Researcher: The target is an ABM domain-containing protein from Pseudomonadota. Its site is a helical surface with adjoining loops and a strand, and the design is a 63-residue minibinder.

Target sequence: MIAVSARVLLASPQDTERFCELAVGLIEPTRQEPGCTLYAMARDIADDCVVWISEEWDSNAHLDAHLRTDHIAQFLGELANVNIVSMEDKKYEVSSVGHVEMPPATNA

Starting binder: MKTEAEKRRDLRDYLREKLENPEELDLKDFFNAVFHSGVIPNAAEGRMISRLSDLWLERKRRQ

Structure prediction before any mutation:
């Protein structure tokens, strides 16, 4: 299983709004792709210029196919006029998935 | 370490080379070249990016 976390830094809050307007069109097509188990974008509540992208894919092959889709190509062309300062992405090769467990109470 | 001017020249050279040879464009490589260039594309570079996106989509429709 592959997880991706990306931090998109925009040059202004206006660029963030434009990015979000364009990005909404990616959501449903991407969620319908083979091997996509999570695809979501969220605005950073502490920074008007940051958007987070969270993705989960069954394999590297599925992620590679995603990056060659028509909807990614369309999005890339539309973003040419949005001032993106940086996109910092991390890919994680994940061996297991589980719930976060509450720590036991301590009697210090 | 590359300067901003060197990074921009590298981006423009990539975009021009792919515009001359659009059948060689791989979308994953294109995505990385744009977003990991280290510079914000200017208006002229943005038009080249948009044109390459259109050419890639047109090539896909022919297949």

Modeller: Every structure and binding change here is a computed prediction, not an observation. Residues numbered 64 and above are the target's, and the lower-numbered ones we discuss are the binder's.

Researcher: What does Ser53Ala do? This helix 3 serine hydrogen-bonds to the backbone of target Ala73.

Modeller: Predicted affinity increases, and the mutant becomes the running best. Alanine only grazes Ala73 and Gly77, so a small nonpolar group probably suits this close approach better than a hydroxyl.

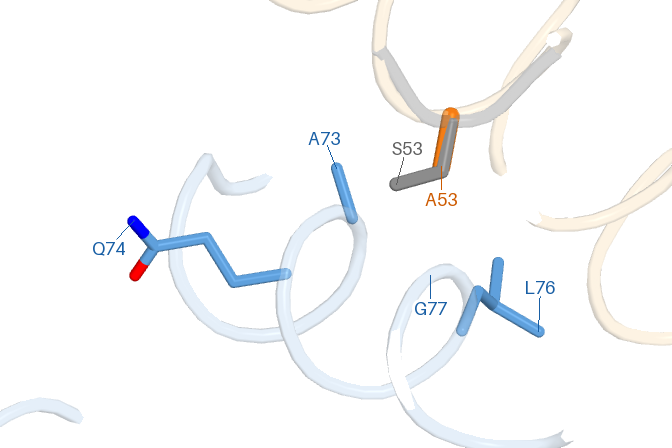
Ser53Ala, with the old side chain gray, the new one orange, and target Ala73, Gln74, Leu76 and Gly77 blue. Only one of the repeated predictions is pictured each time, with dashes for its possible hydrogen bonds; the text counts only contacts that most of the models share.

Researcher: And Asp26Leu/Trp56Leu? Loop residue Asp26 forms a salt bridge with target Arg68, while Trp56 in helix 3 lies against Arg68, Thr69, Asp70 and Ala73.

Modeller: The mutant is far inferior by the score and is dropped. It has no reliable placement, perhaps because a charge pair and a broad aromatic surface disappear together.

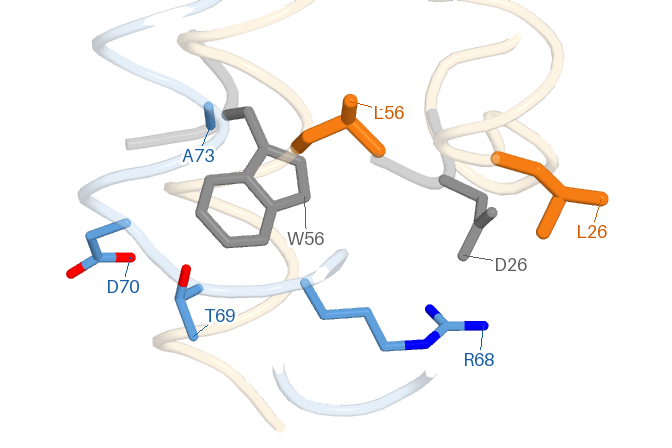
Asp26Leu/Trp56Leu with target Arg68, Thr69, Asp70 and Ala73.

Researcher: What about Gly46Lys/Lys60Arg in helix 3? Gly46 hardly reaches target Ala80, and Lys60 packs and pairs with Asp70.

Modeller: The modelled interface improves, and both substitutions carry forward. Lys46 rests on Ala80 and hydrogen-bonds to Asn83 and the Val82 backbone, while Arg60 keeps the salt bridge. Binder Ala53 gains Leu76, and Ile40 loses Asn83. Lysine's reach may help, but its effect is not isolated.

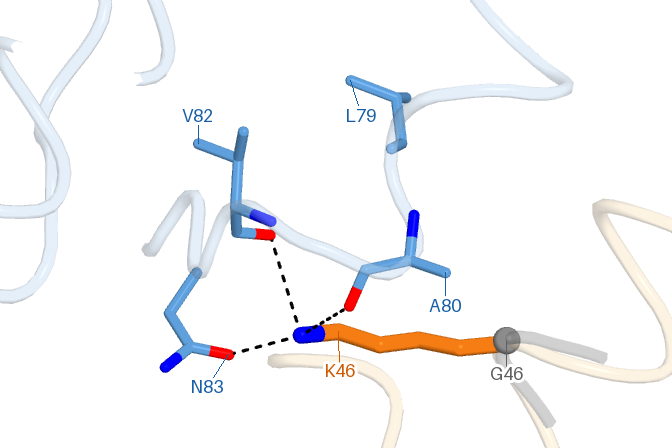
Gly46Lys with target Leu79, Ala80, Val82 and Asn83.

Researcher: How does Lys28Glu/His36Tyr fare? Lys28 in helix 2 salt-bridges target Asp64 and touches Leu67 and Arg68. Loop residue His36 hydrogen-bonds to Asp89.

Modeller: Predicted affinity decreases sharply, so neither is kept. The binding geometry is uncertain, but glutamate plausibly repels Asp64, and tyrosine may fit poorly beside Asp89.

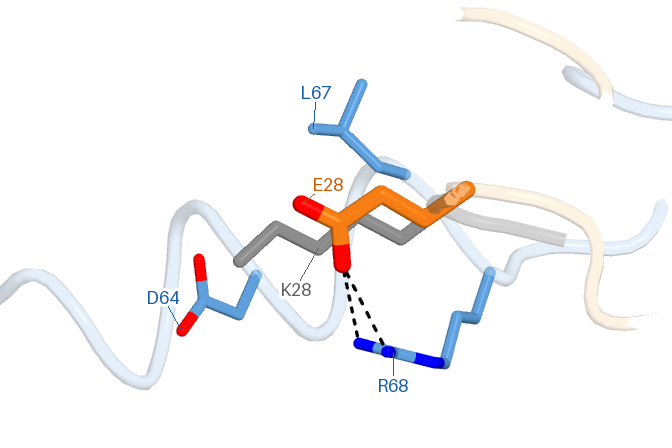
Lys28Glu with target Asp64, Leu67 and Arg68.

Researcher: And Phe31Tyr/Ile49Leu? Phe31 in helix 2 contacts target Leu67, Ile72, Leu76 and Met87, while Ile49 in helix 3 brushes Leu76.

Modeller: The pair is computed to be highly unfavorable and is discarded. Tyr31 retains only Leu76, Leu49 meets Ala80, and binder Asp26 loses its salt bridge. A hydroxyl may be costly in this greasy patch, though Leu49 could share the blame.

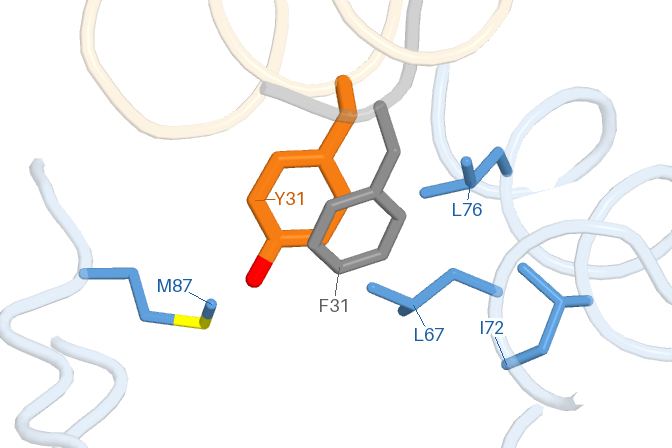
Phe31Tyr with target Leu67, Ile72, Leu76 and Met87.

Researcher: What does Asp26Asn do at the salt bridge with target Arg68?

Modeller: The modelled interface deteriorates greatly, so Asp26 stays. No dependable pose emerges. Asparagine is similar in size but neutral, which suggests that the charge itself matters.

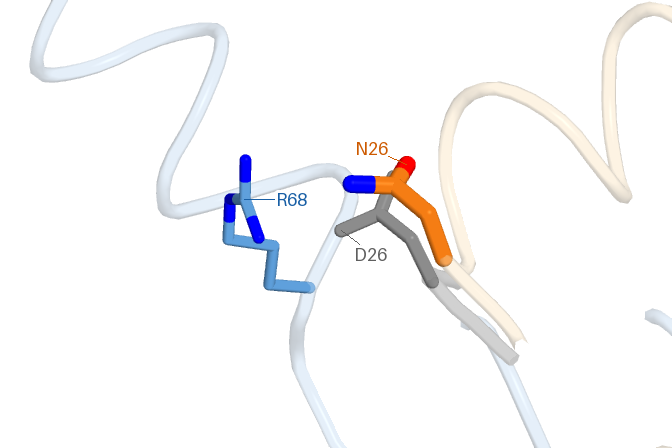
Asp26Asn with target Arg68.

Researcher: What about Ile40Ala/Asp54Glu? Loop residue Ile40 touches target Val85, and Asp54 in helix 3 has no consistent partner.

Modeller: This mutant is superior by the score and becomes the running best. Ala40 still touches Val85, Glu54 finds no steady partner, and binder Phe35 loses Ile84. These contacts do not explain the gain.

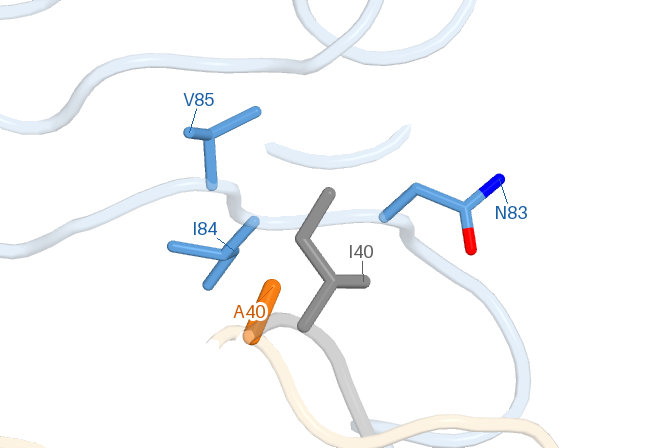
Ile40Ala with target Asn83, Ile84 and Val85.

Researcher: And Met1Gly/Lys7Ala, at the binder's N-terminus and in helix 1? Neither original residue has a lasting target contact.

Modeller: Predicted affinity is essentially unchanged, and the running best stands. The replacements do not engage the target either, which is probably why.

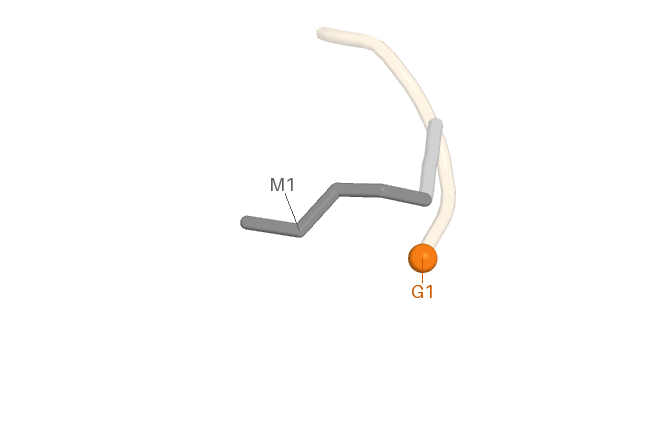
Met1Gly, with no target residue near enough to draw.

Researcher: How about His36Tyr/Lys46Val? His36 bonds to target Asp89. Lys46 lies along Leu79 and Ala80 and bonds to Val82 and Asn83.

Modeller: Predicted affinity decreases steeply, and both are rejected. The binder cannot be placed with confidence. Valine's side chain cannot make lysine's hydrogen bonds, but Tyr36, now present in two poor mutants, is also suspect.

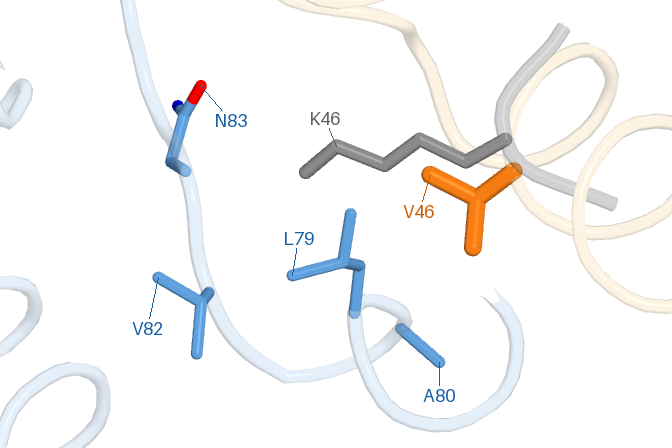
Lys46Val with target Leu79, Ala80, Val82 and Asn83.

Researcher: What comes of Phe35Gln/Lys46Glu? Phe35 in helix 2 sits against target Phe75, Leu76, Leu79 and Met87, and Lys46 has the contacts just described.

Modeller: The mutant is computed to be very unfavorable and is set aside. Its pose is unresolved. Putting a polar amide on a hydrophobic patch and reversing the charge at 46 could each contribute.

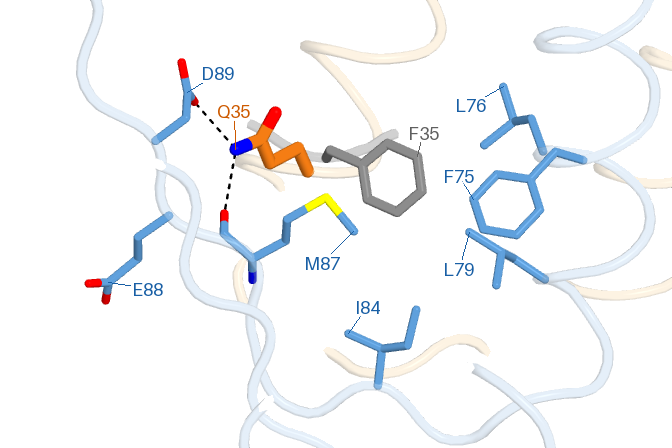
Phe35Gln with target Phe75, Leu76, Leu79, Ile84, Met87, Glu88 and Asp89.

Researcher: And Lys46Gly/Ala53Ser, which restores two starting residues? Lys46 reaches from target Leu79 to Asn83, and Ala53 touches Leu76.

Modeller: The modelled interface deteriorates markedly, so Lys46 and Ala53 remain. Ser53 regains its bond to Ala73, but Gly46 only skims Ala80, and binder Ala40 loses Val85. The recovered hydrogen bond apparently cannot offset what is lost.

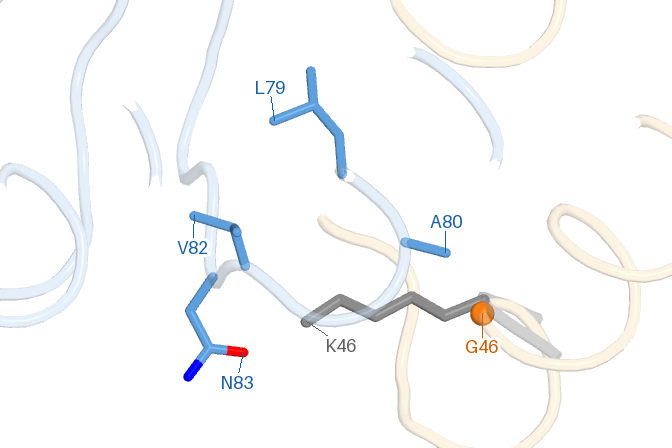
Lys46Gly with target Leu79, Ala80, Val82 and Asn83.

Researcher: What does Phe30Leu do? This helix 2 ring leans on target Leu76.

Modeller: Predicted affinity increases, and Leu30 joins the running best. It keeps Leu76, while binder His36 gains packing with Asp89 and Trp56 with Arg68. The smaller side chain may let the helices settle more snugly.

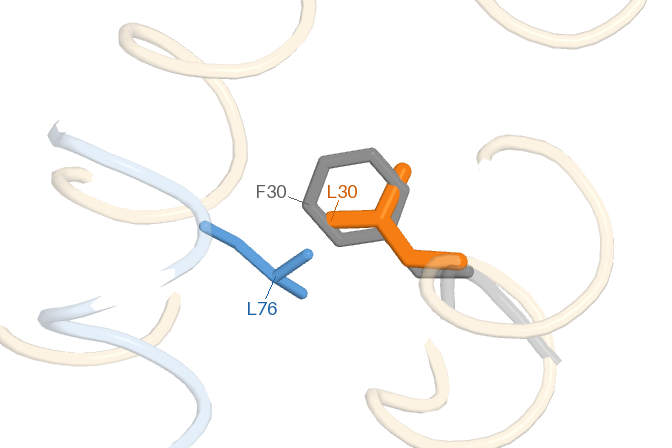
Phe30Leu with target Leu76.

Researcher: And Phe35Val, where the ring covers target Phe75, Leu76, Leu79 and Met87?

Modeller: It is inferior by the score, so Phe35 stays. Valine reaches only Met87, and binder Lys46 loses Leu79, although Lys28 gains a backbone hydrogen bond with Leu67. Valine seems too small to span the patch.

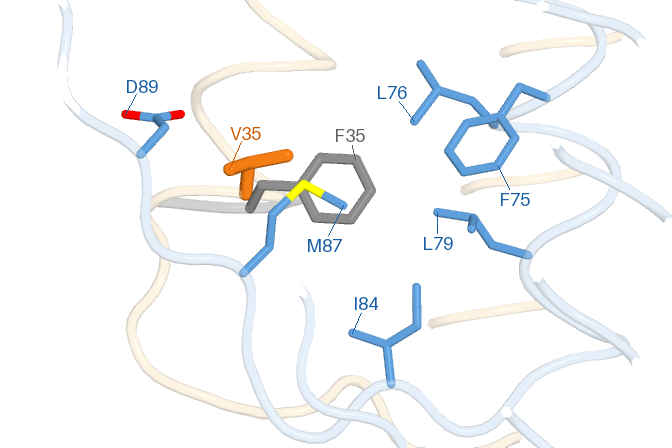
Phe35Val with target Phe75, Leu76, Leu79, Ile84, Met87 and Asp89.

Researcher: What about Lys28Arg/Ala53Gln? Lys28 pairs with target Asp64 and touches Leu67 and the like-charged Arg68, while Ala53 meets Leu76.

Modeller: Predicted affinity decreases greatly, and neither carries forward. There is no trustworthy pose. Glutamine may crowd the target helix, or arginine may sit badly beside Arg68.

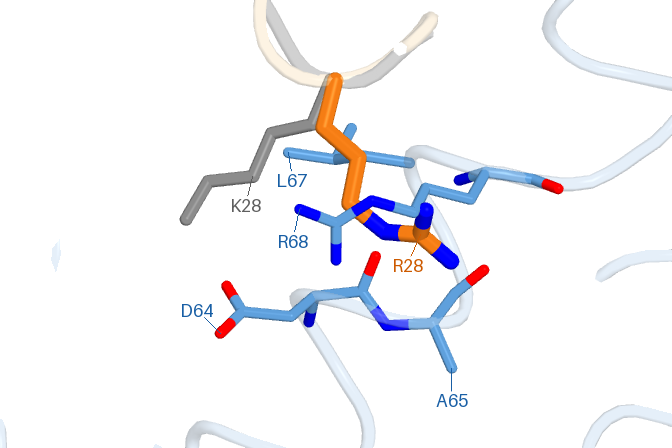
Lys28Arg laid onto the earlier design's pose, with target Asp64, Ala65, Leu67 and Arg68.

Researcher: How does Phe31Val/Leu57His fare? Phe31 now rests on target Leu67, and Leu57 in helix 3 on Asp70, Ala73 and Gln74.

Modeller: The modelled interface deteriorates severely, and the running best holds. Val31 scarcely reaches Leu67, Ile72 and Leu76, and His57 keeps only Asp70. Binder Phe35 also loses Phe75, and Ile49 loses Leu76. Thinner packing is the likely cause, from either substitution or both.

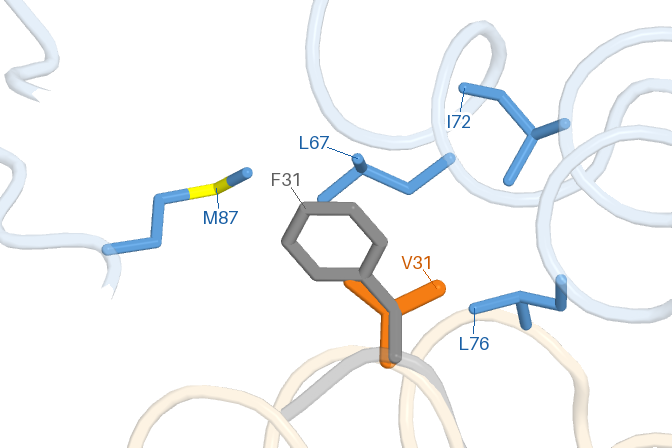
Phe31Val with target Leu67, Ile72, Leu76 and Met87.

Researcher: And Ala53Val, at the contact with target Leu76?

Modeller: It is computed to be unfavorable, so alanine stays. Valine touches Ala73, Leu76 and Gly77, but binder His36, Ser50 and Leu57 lose packing with Asp89, Gly77 and Gln74, respectively. The extra bulk probably props the helices apart.

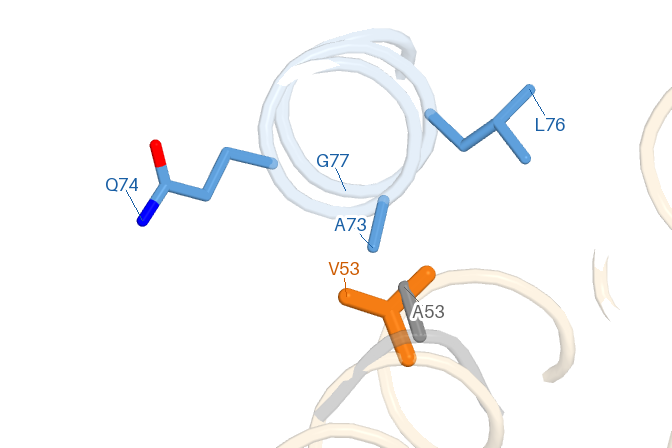
Ala53Val with target Ala73, Gln74, Leu76 and Gly77.

Researcher: Which design is best overall?

Modeller: The one carrying Phe30Leu/Ile40Ala/Gly46Lys/Ser53Ala/Asp54Glu/Lys60Arg. It is far superior to the start by the score, and its interface is confidently predicted.

Final binder: MKTEAEKRRDLRDYLREKLENPEELDLKDLFNAVFHSGVAPNAAEKRMISRLAELWLERRRRQ

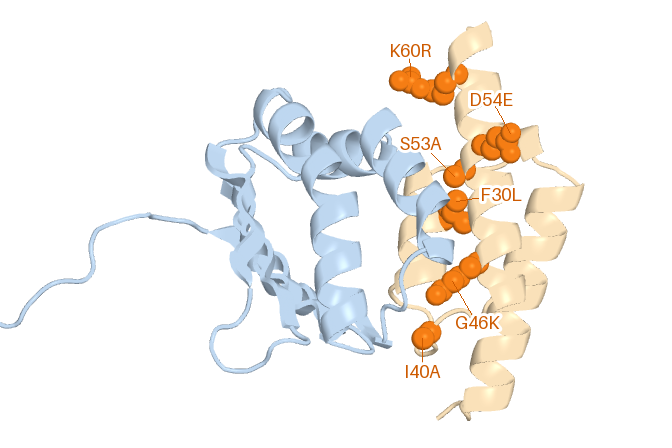
The final complex, with the target pale blue, the binder pale orange, and side chains that differ from the start as orange spheres.

Researcher: What does this target want from a binder?

Modeller: The predictions favor a hydrophobic center around target Leu76, with a large ring at binder position 35, leucine over phenylalanine at 30, and alanine over serine or valine at 53. Phe31, Trp56 and Leu57 appear to extend the packing, though they are changed only in pairs.

Around that center, they favor complementary polar groups, most clearly a negative charge at 26 facing target Arg68. Less certain, because the evidence comes from paired substitutions, are Lys28 facing Asp64, His36 facing Asp89, Lys46 reaching Val82 and Asn83, and a positive charge at 60 facing Asp70.

They disfavor neutralizing Asp26, shrinking Phe35, or adding bulk or polarity at 53, and probably also reversing the interface lysines' charges or putting polar groups into the hydrophobic center.